Interviewer: What is the target?

Designer: The sulfur carrier subunit of molybdopterin synthase, an enzyme of molybdenum cofactor biosynthesis. The binder is a nanobody, and the site covers a hydrophobic strand face, a helix edge and the C-terminal tail.

Interviewer: The target sequence is MIKVLFFAQTRELVGVDSVDVEANFDTVESLRAHLAEQEGKWSLALEAGKLLAAVNQSIVPLETTLQDGDEVAFFPPVTGG

The starting nanobody is EVQLQASGGGFVQPGGSLRLSCAASGSLASFDLVGWFRQAPGKEREFVSAIAGRGDPRSYYADSVKGRFTISRDNSKNTVYLQMNSLRAEDTATYYCAPLDAYSDLEDYDYWGQGTQVTVSS

Here is the predicted structure of the unmutated complex.
Amino acid sequence: MIKVLFFAQTRELVGVDSVDVEANFDTVESLRAHLAEQEGKWSLALEAGKLLAAVNQSIVPLETTLQDGDEVAFFPPVTGG
Amino acid sequence: EVQLQASGGGFVQPGGSLRLSCAASGSLASFDLVGWFRQAPGKEREFVSAIAGRGDPRSYYADSVKGRFTISRDNSKNTVYLQMNSLRAEDTATYYCAPLDAYSDLEDYDYWGQGTQVTVSS
Repeated sequence: MIKVLFFAQTRELVGVDSVDVEANFDTVESLRAHLAEQEGKWSLALEAGKLLAAVNQSIVPLETTLQDGDEVAFFPPVTGG
Repeated sequence: EVQLQASGGGFVQPGGSLRLSCAASGSLASFDLVGWFRQAPGKEREFVSAIAGRGDPRSYYADSVKGRFTISRDNSKNTVYLQMNSLRAEDTATYYCAPLDAYSDLEDYDYWGQGTQVTVSS
């Protein structure tokens, strides 16, 4: 399982603090894209671009590989939004 | 309306250390995340580090500072700290602290305040 955390404006748009997903995603980008397909404001909250992502408390590029047991966090863009 | 004010910058030689402070005008626990950001001349503002304002003090770091910078908080003083060690010339910038709450508008300069200058130079 991968635990996904949402903070700040991202959390407000998706309406939950966290979700647990199966470890079926190769990269942070593939996980982002999957979650962004959900109805409501998910696509807005997780729009690609300057969205920040962390894996195990380290900010990483979206191409970063995921493993079972990872914790992923998404943050709103800092600039250029 | 809770405001954040950065201080503690200065001049330091490469390899040196500085500790920045981000003082909140109200309760730090009102913030989901408090972040440090920096902007060097001619560059876009970039994320440095963030810490949860309440609950478990989860912290996050940009790759360029991981292992050198440590973010912490003291809720009794409503202050977040950034301990910067092993400073490099590339760390030279104006440092700002800001909440990553639901109302984050990162283009509003009153929201960012004046920041605190860190200069790393031989």

How do they meet?

Designer: Every structure and outcome here is computed, not measured. With each chain numbered sequentially, binder Leu33 and Tyr60 cover target Phe7 and Phe75, binder Phe37 meets target Val78, and binder Asp32 and Arg58 provide salt bridges.

Interviewer: The first trial is A102S+S104L, in the binder's CDR3. Ala102 grazes target Gln9, and Ser104 has no steady contact. What happens?

Designer: Predicted affinity is about the same, so the start remains the incumbent, the design to beat. Ser102 still grazes Gln9, and Leu104 packs against target Val78 without evident gain.

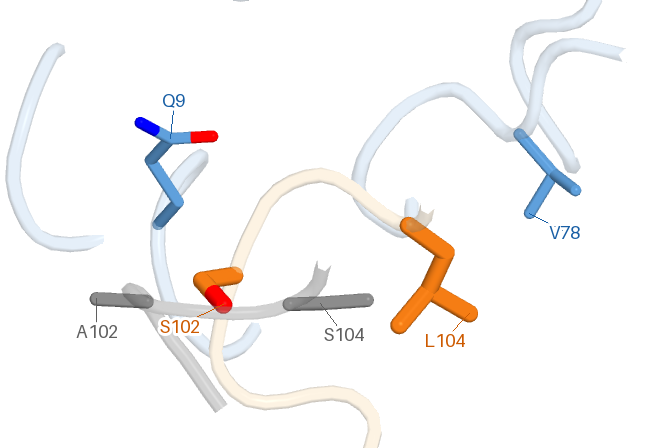
A102S+S104L near target Gln9 and Val78, with old side chains gray, new ones orange and target residues blue. The close-ups each come from a single predicted structure, whose polar contacts are dashed; the description keeps to bonds found in a majority of the models.

Interviewer: What about S104L+L106T? Leu106, also in CDR3, rests on target Val78.

Designer: It ranks level with the incumbent, which stays. Leu104 reaches Val78 while Thr106 has no steady partner, so one hydrophobic contact may simply replace another.

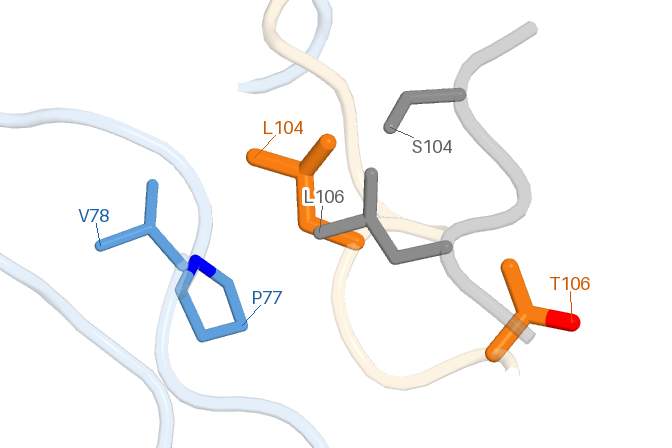
S104L+L106T near target Pro77 and Val78.

Interviewer: And D32V+L100I? In CDR1, Asp32 packs on target Phe7, hydrogen-bonds to the Ala8 backbone and forms a salt bridge with Arg11. In CDR3, Leu100 touches target Phe75.

Designer: Predicted affinity falls, and no reliable pose emerges. Valine cannot make aspartate's polar bonds, a plausible cause, though the substitutions aren't separated.

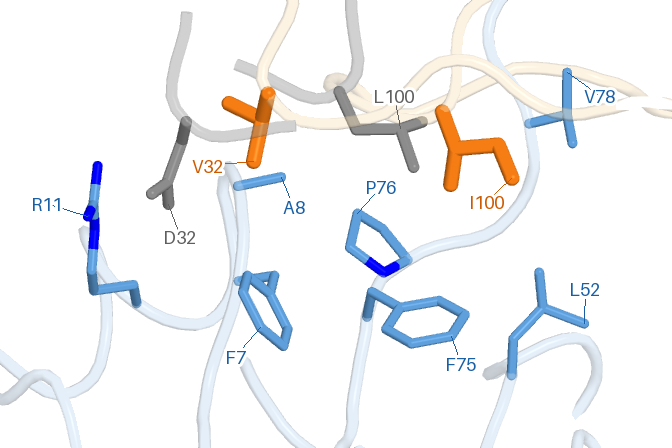
D32V+L100I with target Phe7, Ala8, Arg11 and Phe75.

Interviewer: Next is R58T+D101E. Arg58, in CDR2, lies against target Leu5 and pairs with Glu71; Asp101, in CDR3, brushes target Ala8 and Gln9.

Designer: This ranks lower, with the binder's placement uncertain. Threonine is short and uncharged, so I suspect the loss of the Glu71 salt bridge.

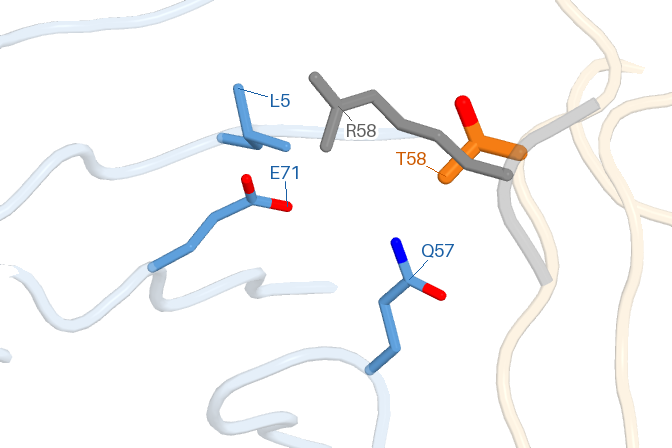
R58T near target Leu5, Gln57 and Glu71.

Interviewer: How does D32H+L100G fare, changing the partners of target Arg11 and Phe75?

Designer: It is predicted to destabilize the complex, and gives no trustworthy structure. Histidine lacks the negative charge and glycine has no side chain to pack, so either could be responsible.

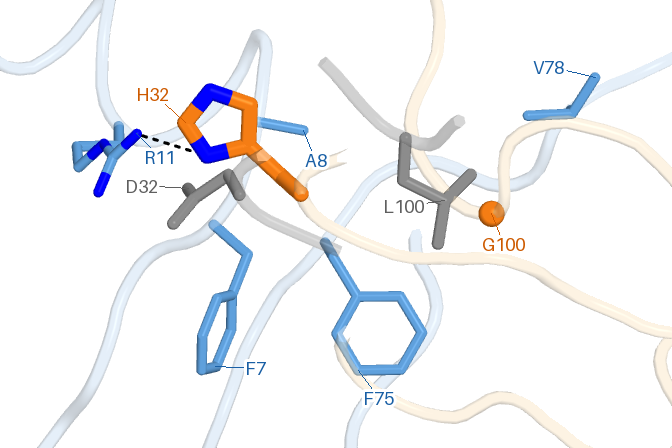
D32H+L100G with target Phe7, Arg11 and Phe75.

Interviewer: What of A102T+L106I, where alanine skims target Gln9 and leucine meets Val78?

Designer: Predicted affinity hardly moves, and the incumbent stays. Thr102 packs on Gln9, and Ile106 on target Val78 and Thr79. Both positions seem to tolerate branched side chains, but added contact brings no clear benefit.

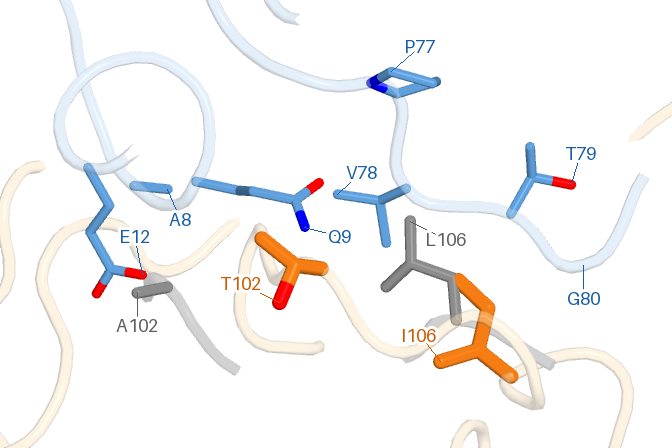
A102T+L106I near target Gln9, Val78 and Thr79.

Interviewer: Then D32Y+L106Y replaces the residues facing target Arg11 and Val78.

Designer: Predicted affinity is lower, and the pose is unresolved. The Arg11 charge pair is again impossible, and the large rings may also crowd the interface.

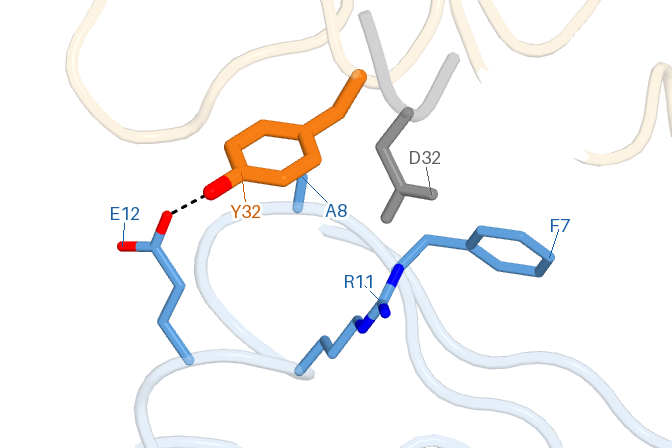
D32Y near target Phe7, Ala8, Arg11 and Glu12.

Interviewer: And L33W+L106F? Leu33, in CDR1, touches target Phe7 and Phe75, while Leu106 touches Val78.

Designer: The variant ranks lower and has no dependable pose. Both replacements are hydrophobic, so size or shape is the likelier problem.

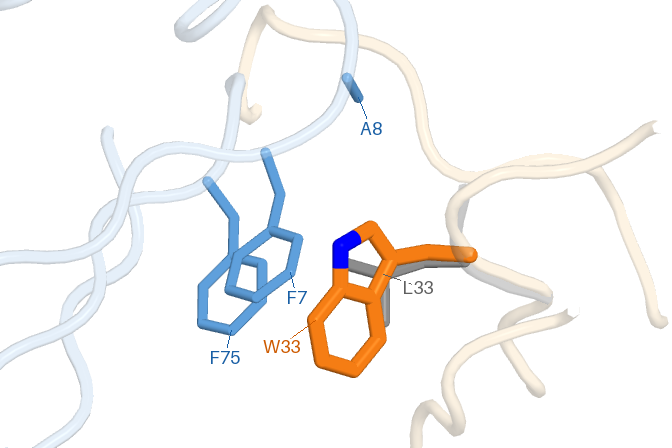
L33W laid onto the earlier pose, with target Phe7, Ala8 and Phe75.

Interviewer: What does L100I+L106T do? Those leucines contact target Phe75 and Val78, respectively.

Designer: Predicted affinity rises sharply, and this becomes the incumbent. Ile100 spans target Phe75, Pro76 and Val78, while Thr106 makes a backbone-to-backbone hydrogen bond with target Thr79. Binder Asp101 gains a similar bond with target Gln9, binder Phe47 reaches target Phe75, and binder Arg58 reaches target Phe7.

CDR3 appears to settle along the tail, whose exposed backbone offers hydrogen-bond partners. Each substitution appeared earlier in another pairing without a gain, so the credit belongs to the combination.

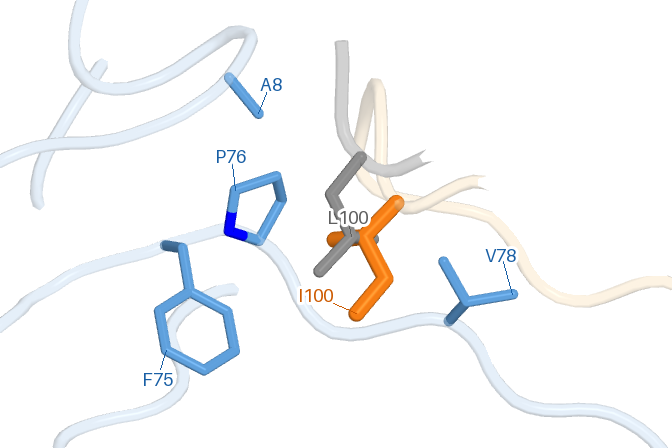
L100I with target Ala8, Phe75, Pro76 and Val78.

Interviewer: On that incumbent, how about L33A+S104G? Leu33 covers target Phe7 and Phe75. Ser104 now packs on target Val78 and bonds through its backbone to Pro77 and Thr79.

Designer: Predicted affinity falls steeply, with no credible pose. Alanine probably leaves a gap over the rings, and glycine may loosen the loop that follows the tail.

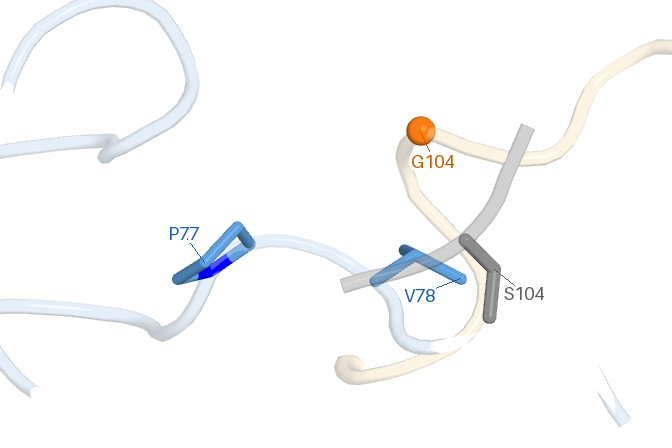
S104G near target Pro77 and Val78.

Interviewer: Next, D101I+A102S. Asp101 has its backbone bond to target Gln9, and Ala102 packs against that same residue.

Designer: It ranks lower. Both contacts survive, and binder Tyr103 gains hydrogen bonds to target Gln9 and Thr10. However, binder Ser104 loses its bond to target Pro77 and its packing on Val78, and binder Arg58 leaves target Phe7. The loop may be shifting toward the helix at the tail's expense.

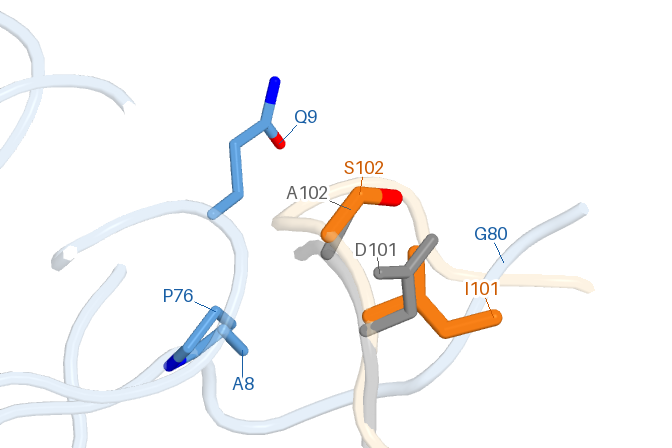
D101I+A102S with target Ala8, Gln9, Pro76 and Gly80.

Interviewer: And I100V+D105L? Ile100 lies across target Phe75, Pro76 and Val78; Asp105, in CDR3, hydrogen-bonds to target Thr79.

Designer: That is predicted to destabilize the complex greatly, leaving the pose in doubt. Valine fills less space, and leucine's side chain cannot hydrogen-bond. Either loss could matter.

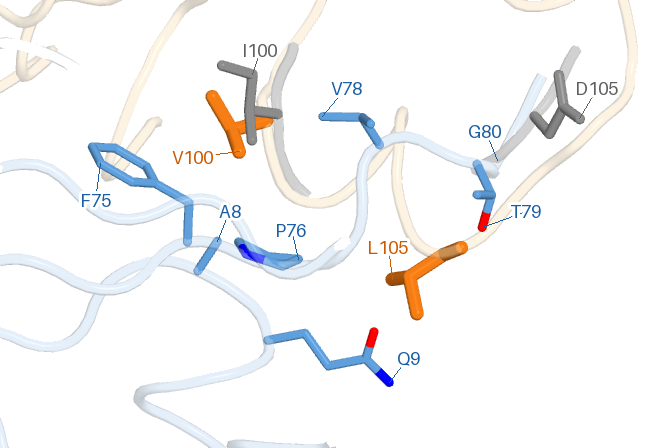
I100V+D105L with target Phe75, Pro76, Val78 and Thr79.

Interviewer: What about D32Q+A52L? Asp32 holds target Ala8 and Arg11, and binder Ala52, in CDR2, only just reaches target Phe7.

Designer: Predicted affinity is much lower. Gln32 keeps the hydrogen bond to Ala8 but loses the salt bridge. Both new residues pack on Phe7, while binder Arg58 loses Phe7 and binder Phe47 loses target Phe75. Missing charge and crowding are both plausible causes.

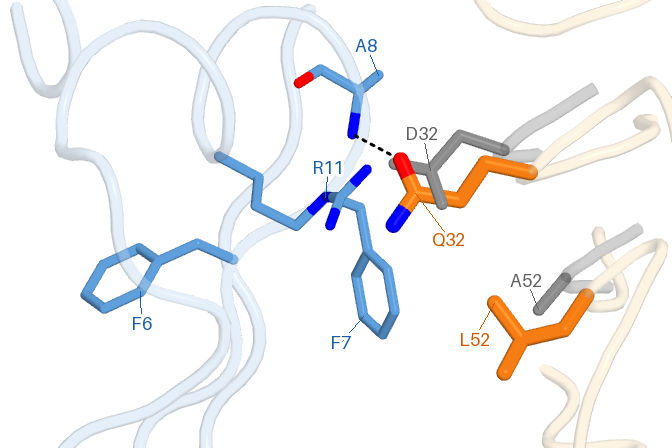
D32Q+A52L with target Phe7, Ala8 and Arg11.

Interviewer: Then D32L+E107N. Asp32 has those same partners, and Glu107, in CDR3, lies against target Gly80 and Gly81, hydrogen-bonding to the latter's backbone.

Designer: It ranks far lower, without a convincing pose. Every replacement of Asp32 has accompanied a decline, which points to its charge, although it is never changed alone.

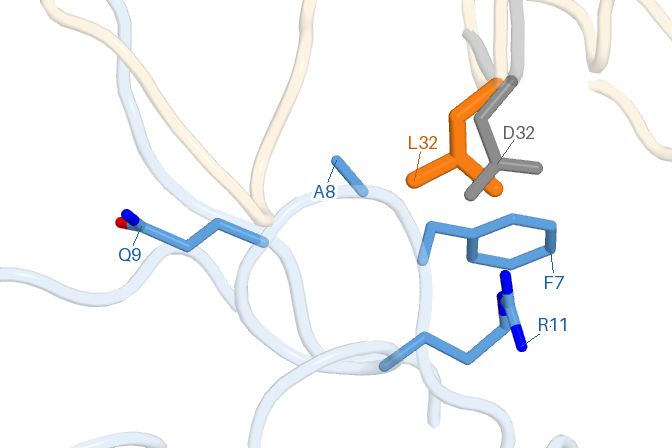
D32L laid onto the earlier pose, with target Phe7, Ala8, Gln9 and Arg11.

Interviewer: How does R58G+Y103F do? Arg58 contacts target Phe7 and Glu71, while Tyr103, in CDR3, packs on target Lys50 and Pro77.

Designer: Predicted affinity falls a long way. Gly58 has no steady contact, Phe103 keeps only Lys50, and binder Phe47 comes off target Phe75. Losing arginine's salt bridge and packing probably contributes, but the missing tyrosine hydroxyl may matter too.

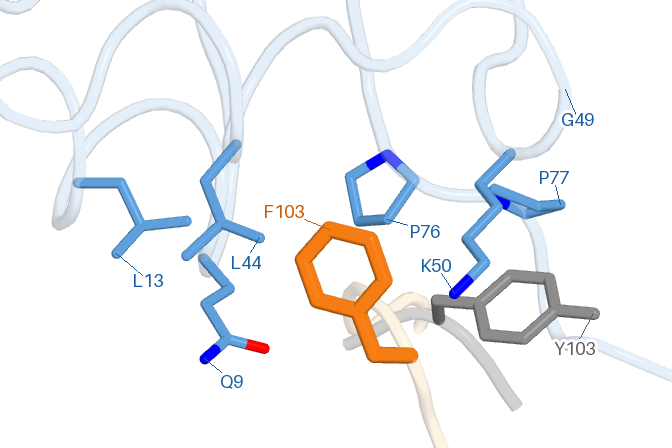
Y103F near target Lys50, Pro76 and Pro77.

Interviewer: And I100W+E107N? Ile100 sits on target Phe75, Pro76 and Val78, and Glu107 on the terminal glycines.

Designer: This ranks much lower. Trp100 keeps those partners, adds target Leu52 and hydrogen-bonds to the Pro76 backbone, but Asn107 makes no lasting contact. The contacts that binder Phe47, Arg58 and Asp101 gained with the incumbent disappear. The large ring may gain locally while displacing the rest of the binder.

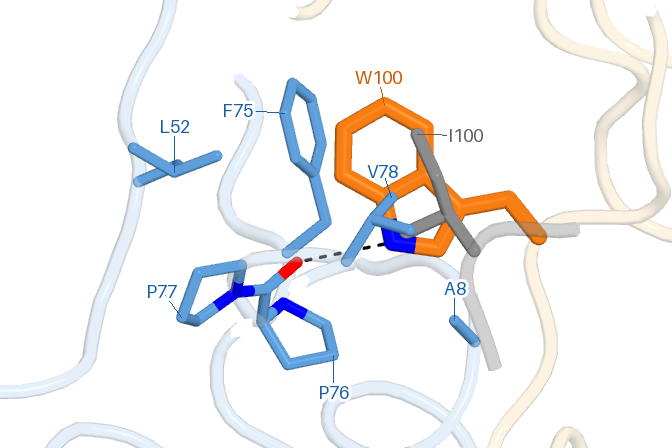
I100W with target Leu52, Phe75, Pro76 and Val78.

Interviewer: What happens with S104T+E107D? Ser104 runs along target Pro77, Val78 and Thr79, and Glu107 holds Gly80 and Gly81.

Designer: Predicted affinity rises, making this the new incumbent. Thr104 keeps serine's contacts, while Asp107 merely brushes Gly81, so the contacts don't explain the gain. Threonine's branching might favor an extended backbone, but that is conjecture.

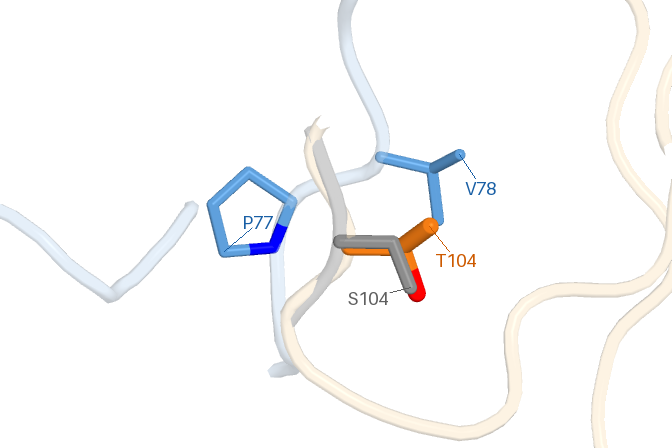
S104T near target Pro77 and Val78.

Interviewer: Which design is best overall?

Designer: That one, carrying L100I+S104T+L106T+E107D. It ranks far higher than the start, and its predicted interface is confident.

Its sequence is EVQLQASGGGFVQPGGSLRLSCAASGSLASFDLVGWFRQAPGKEREFVSAIAGRGDPRSYYADSVKGRFTISRDNSKNTVYLQMNSLRAEDTATYYCAPIDAYTDTDDYDYWGQGTQVTVSS

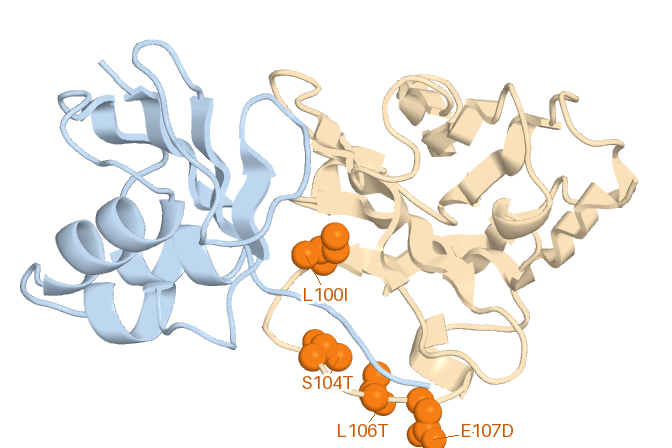
The final complex, with the target pale blue, the binder pale orange and side chains that differ from the start as orange spheres.

Interviewer: So what does this target want from a binder?

Designer: The predictions favor hydrophobic cover for target Phe7 and Phe75, supplied by binder Leu33, Phe47 and Tyr60, the last two being framework residues never varied here. They also favor complementary charges: binder Asp32 for target Arg11, and binder Arg58 for target Glu71.

In CDR3, they favor isoleucine at 100 beside target Val78, tyrosine at 103 against target Pro77, threonines at 104 and 106 bonding to the tail's backbone, and aspartates at 101, 105 and 107. Since all substitutions came in pairs, these individual preferences are inferences.

The predictions argue against removing either salt bridge, putting large rings at binder positions 33, 100 or 106, or trimming contact residues to glycine or alanine. Extra local contacts appear to be a poor trade when they disturb the fit elsewhere.